Engineer: The target is non-specific lipid-transfer protein-like 1 from Syrphini: MNSQVIIEKIMEKMQAVDPAERTIFVIYQFHFTKADGTPSKSFVFDLKDLKIYEGTTDKADGEVTIIDEDFYALVSKKMSLDEYIASGKAKMSGNVSDLKKLVEKYHI

The starting minibinder is: SDEEIVELFIEMIDEIDAAKDNAEALKKVLEEYFKRILKKMEEEGLSEEDKIEVLRLMLGSMILAYEYLLSAEKRKEKKKKN

A model of the two together, with the target as the first chain:
């Protein structure tokens, strides 16, 4: 699957936002796992330098671990994010306040 | 085919950009396109690797929409203070 074209398009749109108006300036570490805890893949969303790549970093400001099948349920609206966080199945640490604020205010 | 999924993402990102000042519009774009992408994924029988790539792309698209929402709120706050 040619996903790099899409990643580049997303970063191009982010880069076009006026730096004075940009709001999300964090490096997020995402870990996707299987339900039994077996690792799937990890991704770094570096929104300071506008880079998305597979791997890990010791410079992450915030970290999120999500079961990959639960992510599908969340985006299909079969499960609410509030319920998922309350269940303790999502692991969130560090600076994730922007993500929490968006979920609480906009329910996206 | 996975090319159709890539085209859906391209369309969704353009629609996110077109809706960038409107929270309800952004929500509808994400919901509509995620439903279409998920249906196409099930029809295509993607590999596990490709399924995880779709998750990465969805997450990136959500983050773009979030930046647009917060940037729009920041502009509204400045206008009220002026």
């Amino acid at each position: 699957m040619n996903s790099q074209v899409i990643i580049e398009k997303i970063m191009e749109k982010m880069q076009a936002v006026d730096p004075a108006e940009r709001t999300i300036f964090v490096i997020y570490q995402f870990h996707f796992t299987k339900a039994d805890g077996t690792p799937s893949k990890s991704f770094v969303f570096d929104l300071k330098d506008l880079k998305i790549y597979e791997g890990t970093t010791d410079k992450a400001d915030g970290e999120v671990t999500i079961i990959d099948e639960d992510f599908y349920a969340l985006v299909s609206k079969k499960m609410s994010l509030d319920e998922y966080i309350a269940s303790g199945k999502a692991k969130m640490s560090g600076n994730v306040s922007d993500l929490k604020k968006l979920v609480e205010k906009y329910h996206i | 085919s996975d090319e159709e999924i890539v085209e859906l993402f391209i369309e969704m990102i353009d629609e996110i950009d077109a809706a960038k000042d409107n929270a309800e519009a952004l929500k509808k774009v994400l919901e509509e396109y995620f439903k279409r992408i998920l249906k196409k994924m099930e029809e295509e029988g993607l590999s596990e690797e490709d399924k995880i790539e779709v998750l990465r792309l969805m997450l990136g698209s959500m983050i773009l929409a979030y930046e647009y929402l917060l940037s729009a709120e920041k502009r509204k706050e400045k206008k009220k203070k002026n």

Analyst: All structures and binding effects here are computed estimates, with no experimental test behind them.

Engineer: The first variant makes two swaps in binder helix 3, E48R and L70V. Glu48 pairs with the target's Lys34 but sits near its Asp68, while Leu70 rests on target Thr23, Ile24 and Leu102. What happens?

Analyst: Predicted affinity is about the same, so neither swap stays. Arg48 forms salt bridges with target Asp68 and Glu69, but Val70 reaches only Thr23. Better charge matching may offset the lost packing.

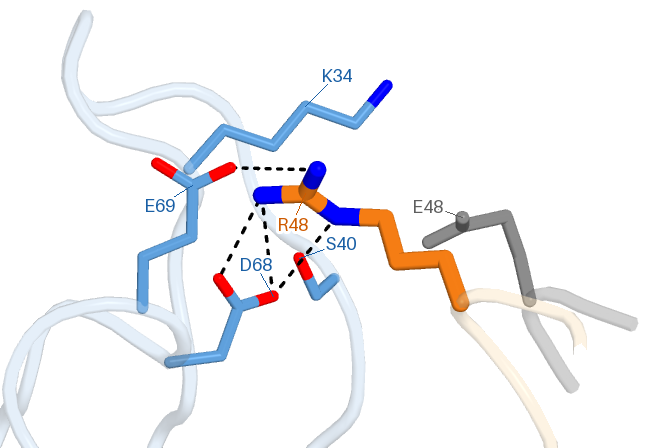
E48R near target Lys34, Asp68 and Glu69, with the old side chain gray, the new one orange and target residues blue. Dashes in these pictures mark polar contacts in a single prediction; the discussion ignores those that don't recur across predictions.

Engineer: What about I52M, L64A and E73L in the same helix? On the target, Ile52 touches Lys41 and Phe43, Leu64 touches Lys13 and Met14, and Glu73 bonds to Lys105 and Tyr106.

Analyst: They are predicted to weaken binding and are dropped. Met52 adds target Phe32, but Ala64 loses Lys13 and Leu73 gives up both polar bonds, which plausibly outweighs the gain.

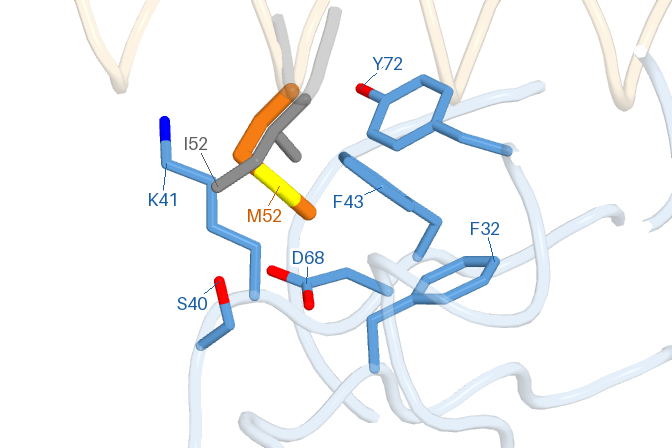
I52M beside target Phe32, Lys41 and Phe43.

Engineer: Next are F9M in helix 1 and Y66M in helix 3. Phe9 leans on target Ile6. Tyr66 meets target Leu99, Leu102 and Ile108, and hydrogen-bonds to the Ile108 backbone.

Analyst: Little change in affinity is expected, and the starting design stands. Both methionines keep those hydrophobic partners, suggesting that packing matters more here than the lost hydrogen bond.

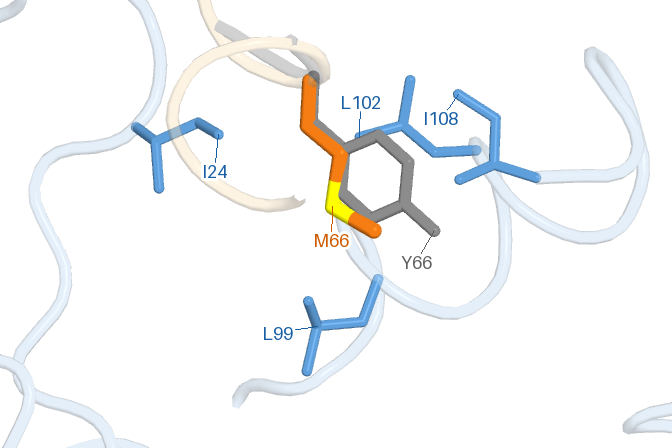
Y66M with target Leu99, Leu102 and Ile108.

Engineer: And I13L with L59Y? Ile13 lies against the target's Lys9, Ile10 and Lys13, and Leu59 against its Phe30 and Phe45.

Analyst: That pair is expected to hurt and isn't kept. Leu13 retains its partners and Tyr59 adds target Phe71, but the binder's Asp14 and Asp17 lose their salt bridges. A bulky, polar-tipped ring may fit poorly among the phenylalanines.

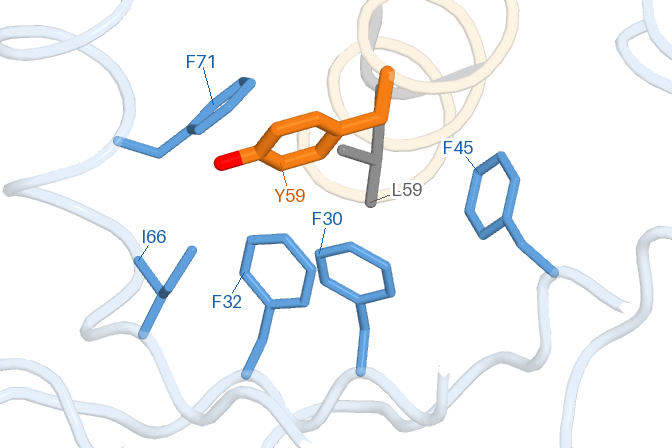
L59Y among target Phe30, Phe45 and Phe71.

Engineer: Consider D2L, A23L and E67D, one per helix. Asp2 touches target Met1, and Ala23 target Tyr106. Glu67 pairs with target Arg22, contacts Met14 and hydrogen-bonds to Thr23 and Ile24.

Analyst: Predicted binding holds level, so nothing carries forward. The leucines keep the same partners, while the shorter Asp67 only grazes its neighbors. The contacts don't explain why that costs so little.

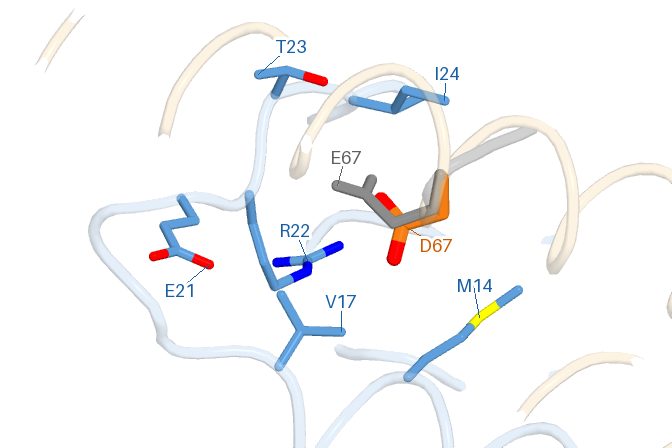
E67D near target Arg22, Thr23 and Ile24.

Engineer: How about A23S, D50N and R56L? Ala23 meets target Tyr106 and Asp50 target Met1. Arg56, in helix 3, hydrogen-bonds to the target's Ser3 and lies against its Ile7, Phe43, Phe45 and Ile52.

Analyst: The expected effect is neutral, and the swaps are set aside. Ser23 and Asn50 hardly reach the target, and Leu56 keeps only Phe43 and Phe45. Removing a charge from oily surroundings may compensate for the lost contacts.

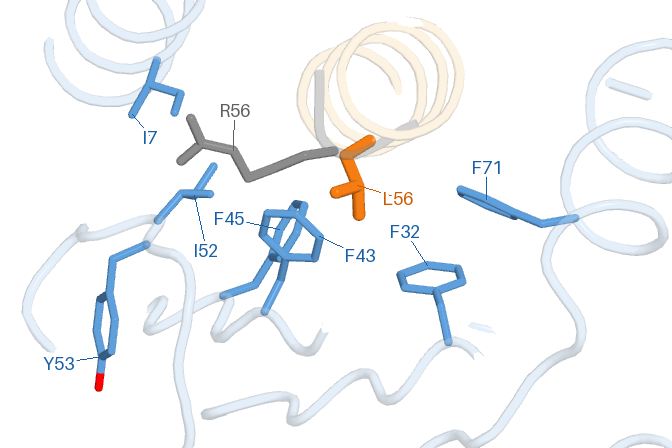
R56L by target Ile7, Phe43 and Phe45.

Engineer: Then Y66I and S71K? Tyr66 covers the target's Leu99, Leu102 and Ile108, and Ser71 hydrogen-bonds to its Glu21 backbone.

Analyst: Again no real shift in affinity is predicted, and neither is adopted. Ile66 touches target Ile24, Leu102 and Ile108, while Lys71 rests on Glu21 without a salt bridge. Position 66 seems to accept several hydrophobic shapes.

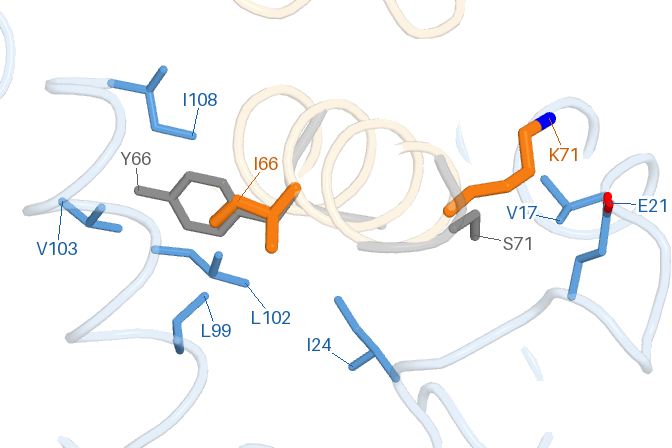
Y66I and S71K with target Glu21, Ile24, Leu102 and Ile108.

Engineer: Now R56I with M62K. Arg56 spans target Ser3, Ile7, Phe43, Phe45 and Ile52, while Met62, further along helix 3, only brushes target Phe71, Val75 and Ile108.

Analyst: This is predicted to strengthen binding and becomes the best design so far. Ile56 nestles among target Phe32, Phe43, Phe45 and Phe71, and Lys62 meets Ile108. A branched hydrocarbon probably suits that aromatic cluster better than arginine, though either swap could be responsible.

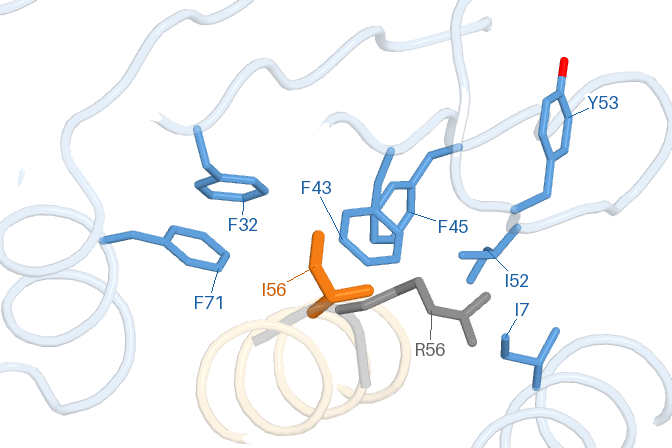
R56I among target Phe32, Phe43, Phe45 and Phe71.

Engineer: On that new base, what of I52T, L59F and E73I? Ile52 contacts target Phe32 and Asp68, Leu59 contacts target Phe30, Phe45 and Phe71, and Glu73 bonds to target Lys105 and Tyr106.

Analyst: The variant is expected to be a much weaker binder and is discarded. It has no reliable modeled placement, so new contacts are unknown. Crowding at 59, polarity at 52 or lost bonds at 73 could each contribute.

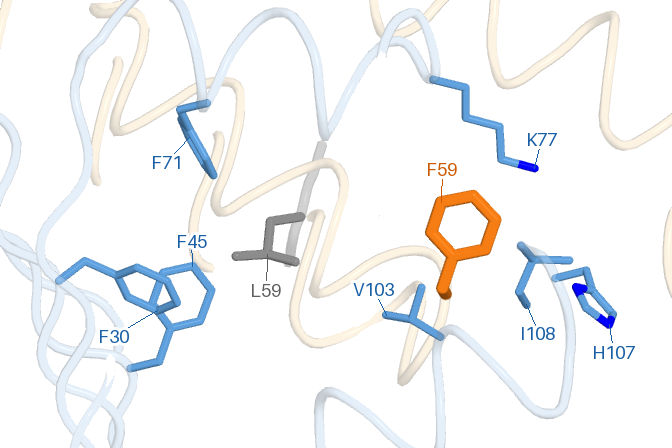
L59F laid onto the earlier design's pose, near target Phe30, Phe45 and Phe71.

Engineer: Next come E67Q, L70Q and K74I, late in helix 3. Glu67 pairs with target Arg22 and bonds to the Thr23 and Ile24 backbone. Leu70 touches target Thr23, Ile24 and Leu102. Lys74 bonds to the backbone of target Ala20 and Arg22.

Analyst: Together they are expected to enhance affinity, giving a new best design so far. Gln67 loses the salt bridge but hydrogen-bonds to target Glu21, Thr23 and Ile24. Gln70 bonds to Thr23 and reaches Tyr106, and Ile74 rests on Glu21. Amides both donate and accept hydrogen bonds, which may suit this loop.

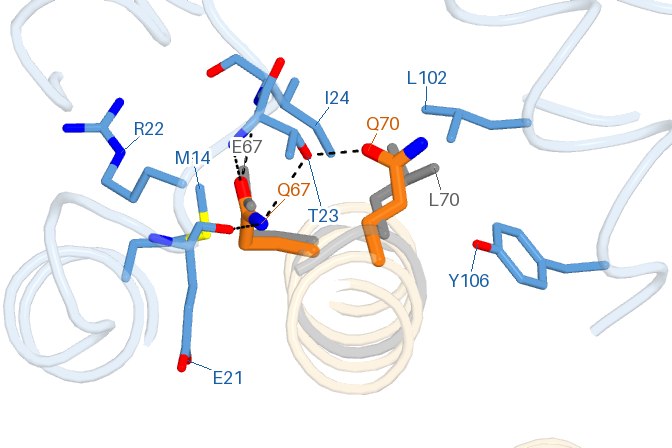
E67Q and L70Q with target Glu21, Thr23, Ile24 and Tyr106.

Engineer: From there, K51R and I52F? Lys51 skims target Phe71, and Ile52 sits against target Phe32, Phe43 and Phe71.

Analyst: Predicted affinity scarcely moves, and neither is retained. Arg51 finds no lasting partner, while Phe52 keeps all three rings and adds target Lys41. There seems to be room for a larger side chain, without evident benefit.

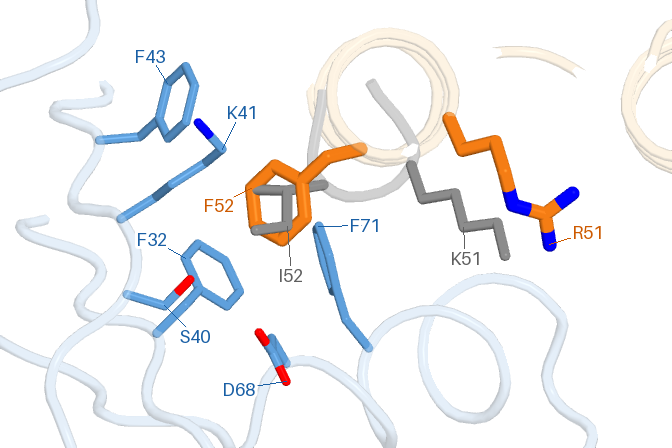
I52F and K51R near target Phe32, Phe43 and Phe71.

Engineer: What about E53D, E73D and I74L? Glu53 bonds to target Ser3 and Lys41, close to the like-charged Glu54. Glu73 holds target Lys105 and Tyr106, and Ile74 touches target Glu21.

Analyst: Binding is expected to be comparable, so the design stays put. Asp53 loses Ser3 but keeps Lys41 and escapes Glu54, while Asp73 and Leu74 keep their partners. Charge may count for more than length at the two acidic positions.

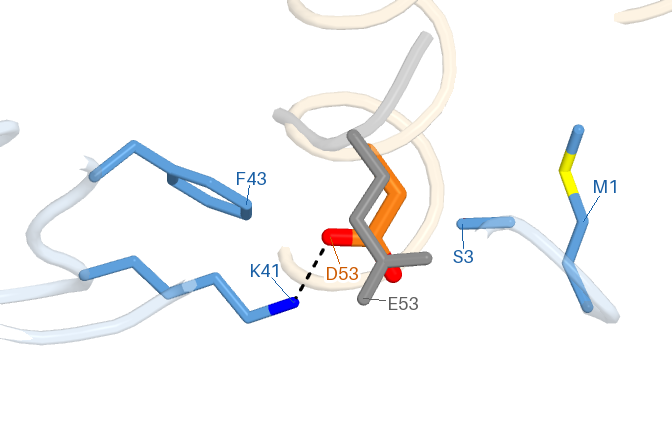
E53D near target Ser3 and Lys41.

Engineer: And I10Y with K62I? Ile10, in helix 1, touches target Lys9. Lys62 now pairs with target Asp82 and hydrogen-bonds to Ser80 and the Ile108 backbone.

Analyst: These are expected to reduce affinity and are left behind. Tyr10 adds target Val5 and Ile6, and Ile62 meets Leu102 and Ile108. Losing all of the lysine's polar bonds is a likely cost.

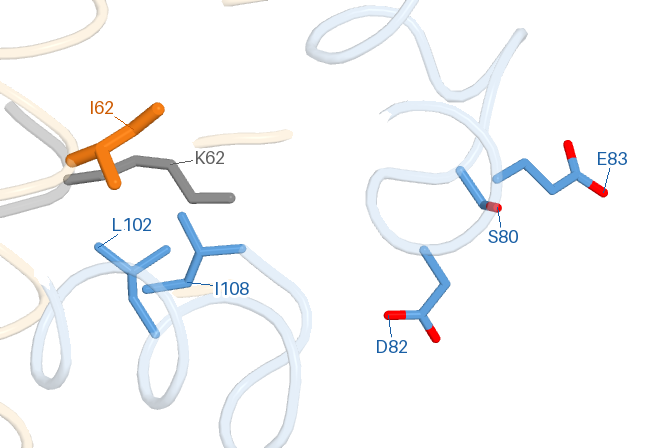
K62I near target Ser80, Asp82 and Ile108.

Engineer: Take E48R, I52M and I63S. Glu48 lies by target Asp68 and Phe71, Ile52 by target Phe32, Phe43 and Phe71, and Ile63, midway along helix 3, by target Phe45 and Leu47.

Analyst: They are predicted to weaken binding sharply and are rejected. No dependable bound arrangement emerges, so contacts can't explain it. A small, polar serine might leave a hydrophobic gap, though Met52 is also suspect, having appeared in an earlier setback.

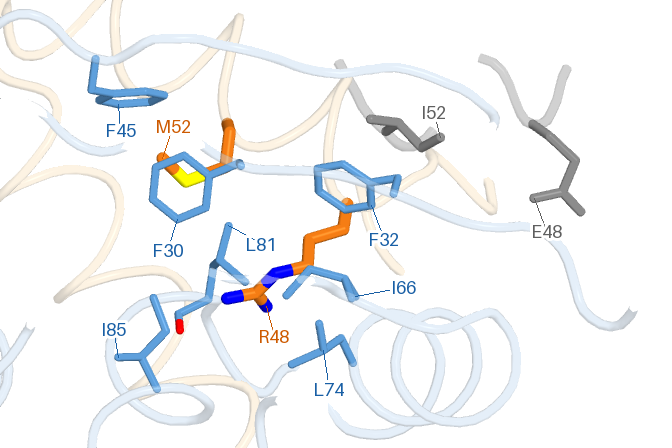
I52M and E48R laid onto the earlier design's pose, with target Phe30, Phe32 and Phe45.

Engineer: What do F9I, L30R and I63M do? Phe9 touches target Ile6, Leu30 in helix 2 touches target Ile108, and Ile63 covers target Phe45 and Leu47.

Analyst: They are expected to hurt badly, so none stays. The binder shifts position. Ile9 keeps its partner, Met63 loses Leu47, and Arg30 bonds to the target's terminal backbone but approaches its Lys77. Charge repulsion and a poorer fit at 63 are both plausible causes.

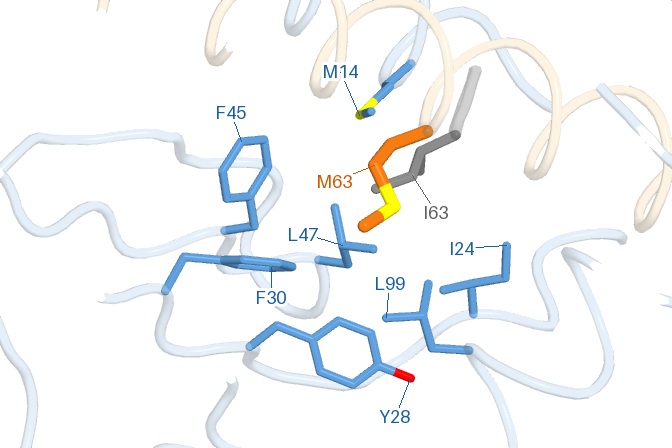
I63M near target Phe45 and Leu47.

Engineer: Then V6I, I56R and S71Y? Val6 touches target Ile6, Ile56 sits among target Phe30, Phe32, Phe43 and Phe45, and Ser71 bonds to the target's Glu21 backbone.

Analyst: A far weaker binder is expected, and the variant is dropped. The binder's Ile6 adds target Asn2, and Tyr71 trades its hydrogen bond for packing. Arg56 regains target Ser3 and Ile7 but keeps only Phe43 of the rings, which probably costs much of the aromatic packing.

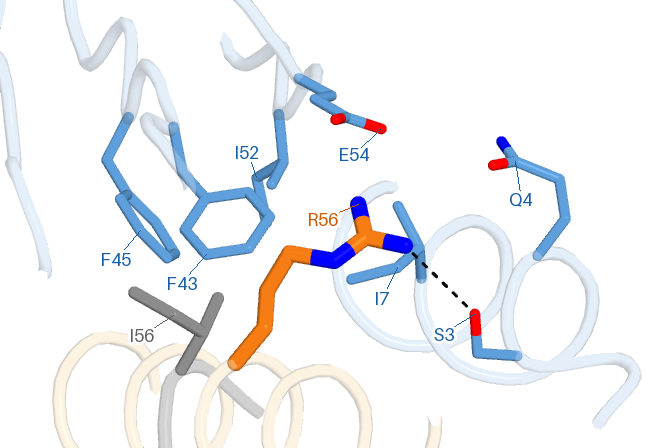
I56R with target Ser3, Ile7, Phe43 and Phe45.

Engineer: How do K27R, E48N and Q70F fare? Lys27 in helix 2 touches target Ile108, and Glu48 neighbors target Asp68 and Phe71. Gln70 bonds to target Thr23 and touches Leu102 and Tyr106.

Analyst: They are expected to reduce affinity and aren't kept. Arg27 retains its partner, and Asn48 makes only glancing contact. Phe70 adds target Ile24 but cannot hydrogen-bond to Thr23, which may matter more.

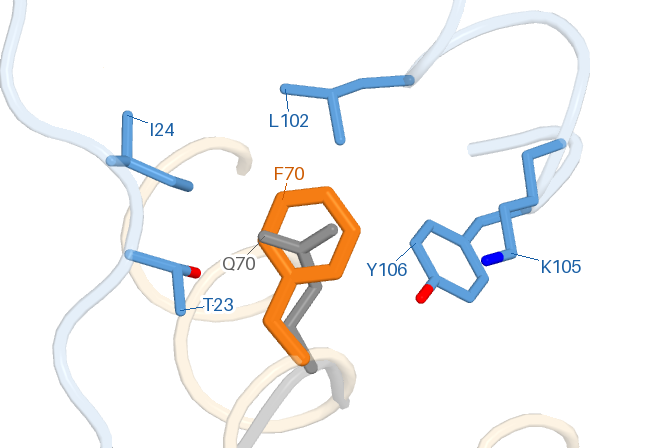
Q70F among target Thr23, Ile24, Leu102 and Tyr106.

Engineer: And E48H, D50I and K78R? Glu48 faces the like-charged target Asp68, Asp50 bonds to the target's Met1 backbone, and Lys78 grazes target Ala20 and Glu21.

Analyst: Predicted binding is essentially unchanged, so they aren't adopted. His48 hydrogen-bonds to Asp68, Ile50 rests on Met1 and Arg78 pairs with Glu21. These peripheral gains may be offset by binder Ile52 and Leu59 losing contacts.

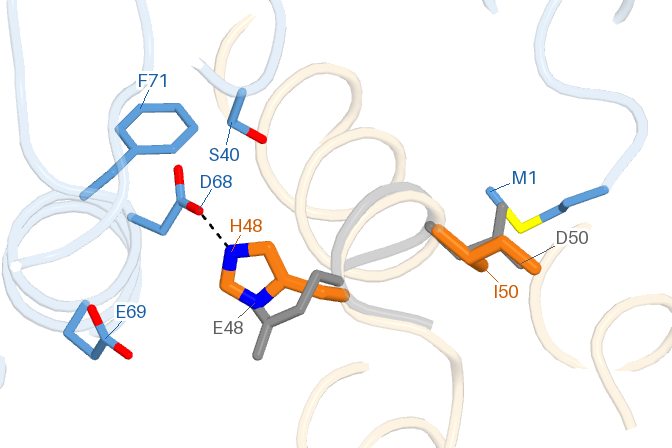
E48H and D50I with target Met1, Asp68 and Glu69.

Engineer: What about E48L, I56L and Q70F? Glu48 touches target Phe71, Ile56 fills the target's phenylalanine cluster, and Gln70 bonds to target Thr23.

Analyst: This is expected to be a weaker binder and is set aside. Leu48 and Leu56 keep their aromatic partners. Phe70 moves toward target Glu21 and Arg22, and binder Gln67 loses hydrogen bonds to Thr23 and Ile24, suggesting that the ring disturbs the loop network.

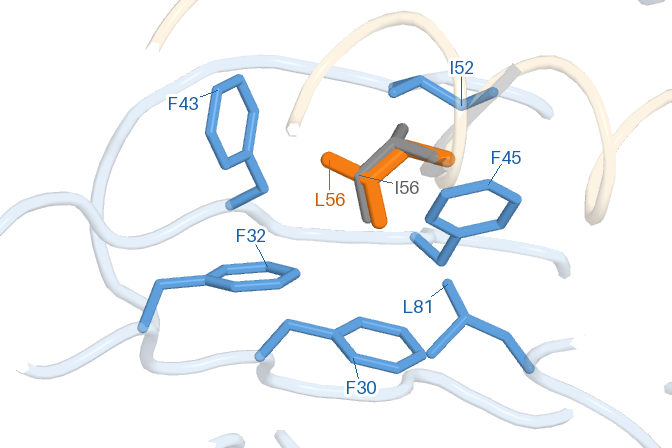
I56L among target Phe30, Phe32, Phe43 and Phe45.

Engineer: Which design comes out on top?

Analyst: The one carrying R56I, M62K, E67Q, L70Q and K74I. It has a confidently modeled interface and is predicted to bind more strongly than the start: SDEEIVELFIEMIDEIDAAKDNAEALKKVLEEYFKRILKKMEEEGLSEEDKIEVLILMLGSKILAYQYLQSAEIRKEKKKKN

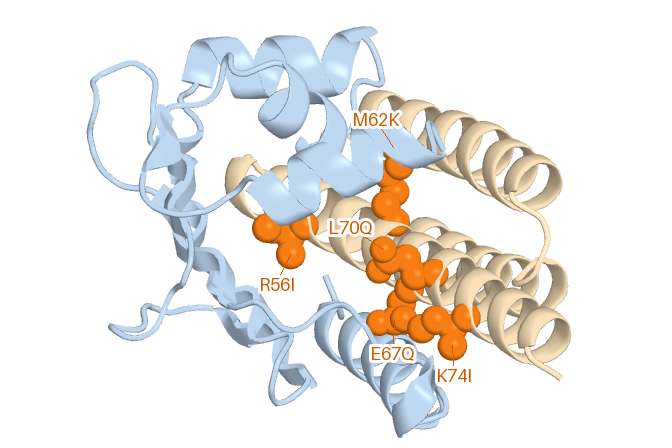
The final complex, with the target pale blue, the binder pale orange and side chains that differ from the start as orange spheres.

Engineer: So what does this target want from a binder?

Analyst: The predictions favor an interface carried by helix 3, with hydrophobic residues against the target's Phe30, Phe32, Phe43 and Phe45: isoleucine at binder positions 56 and 63, leucine at 59, and isoleucine or phenylalanine at 52. They also favor Lys62 by target Asp82, glutamines at 67 and 70 along the target's Glu21 to Ile24 loop, and an acid at 73 facing target Lys105. Helix 1 adds hydrophobic packing and aspartates that pair with target Lys9 and Lys13.

Since swaps came in groups, individual blame is uncertain, but the predictions argue against arginine at 30 or 56, aromatic rings at 59 or 70, methionine at 52, replacing Ile63, and stripping the charge from 62 or 73.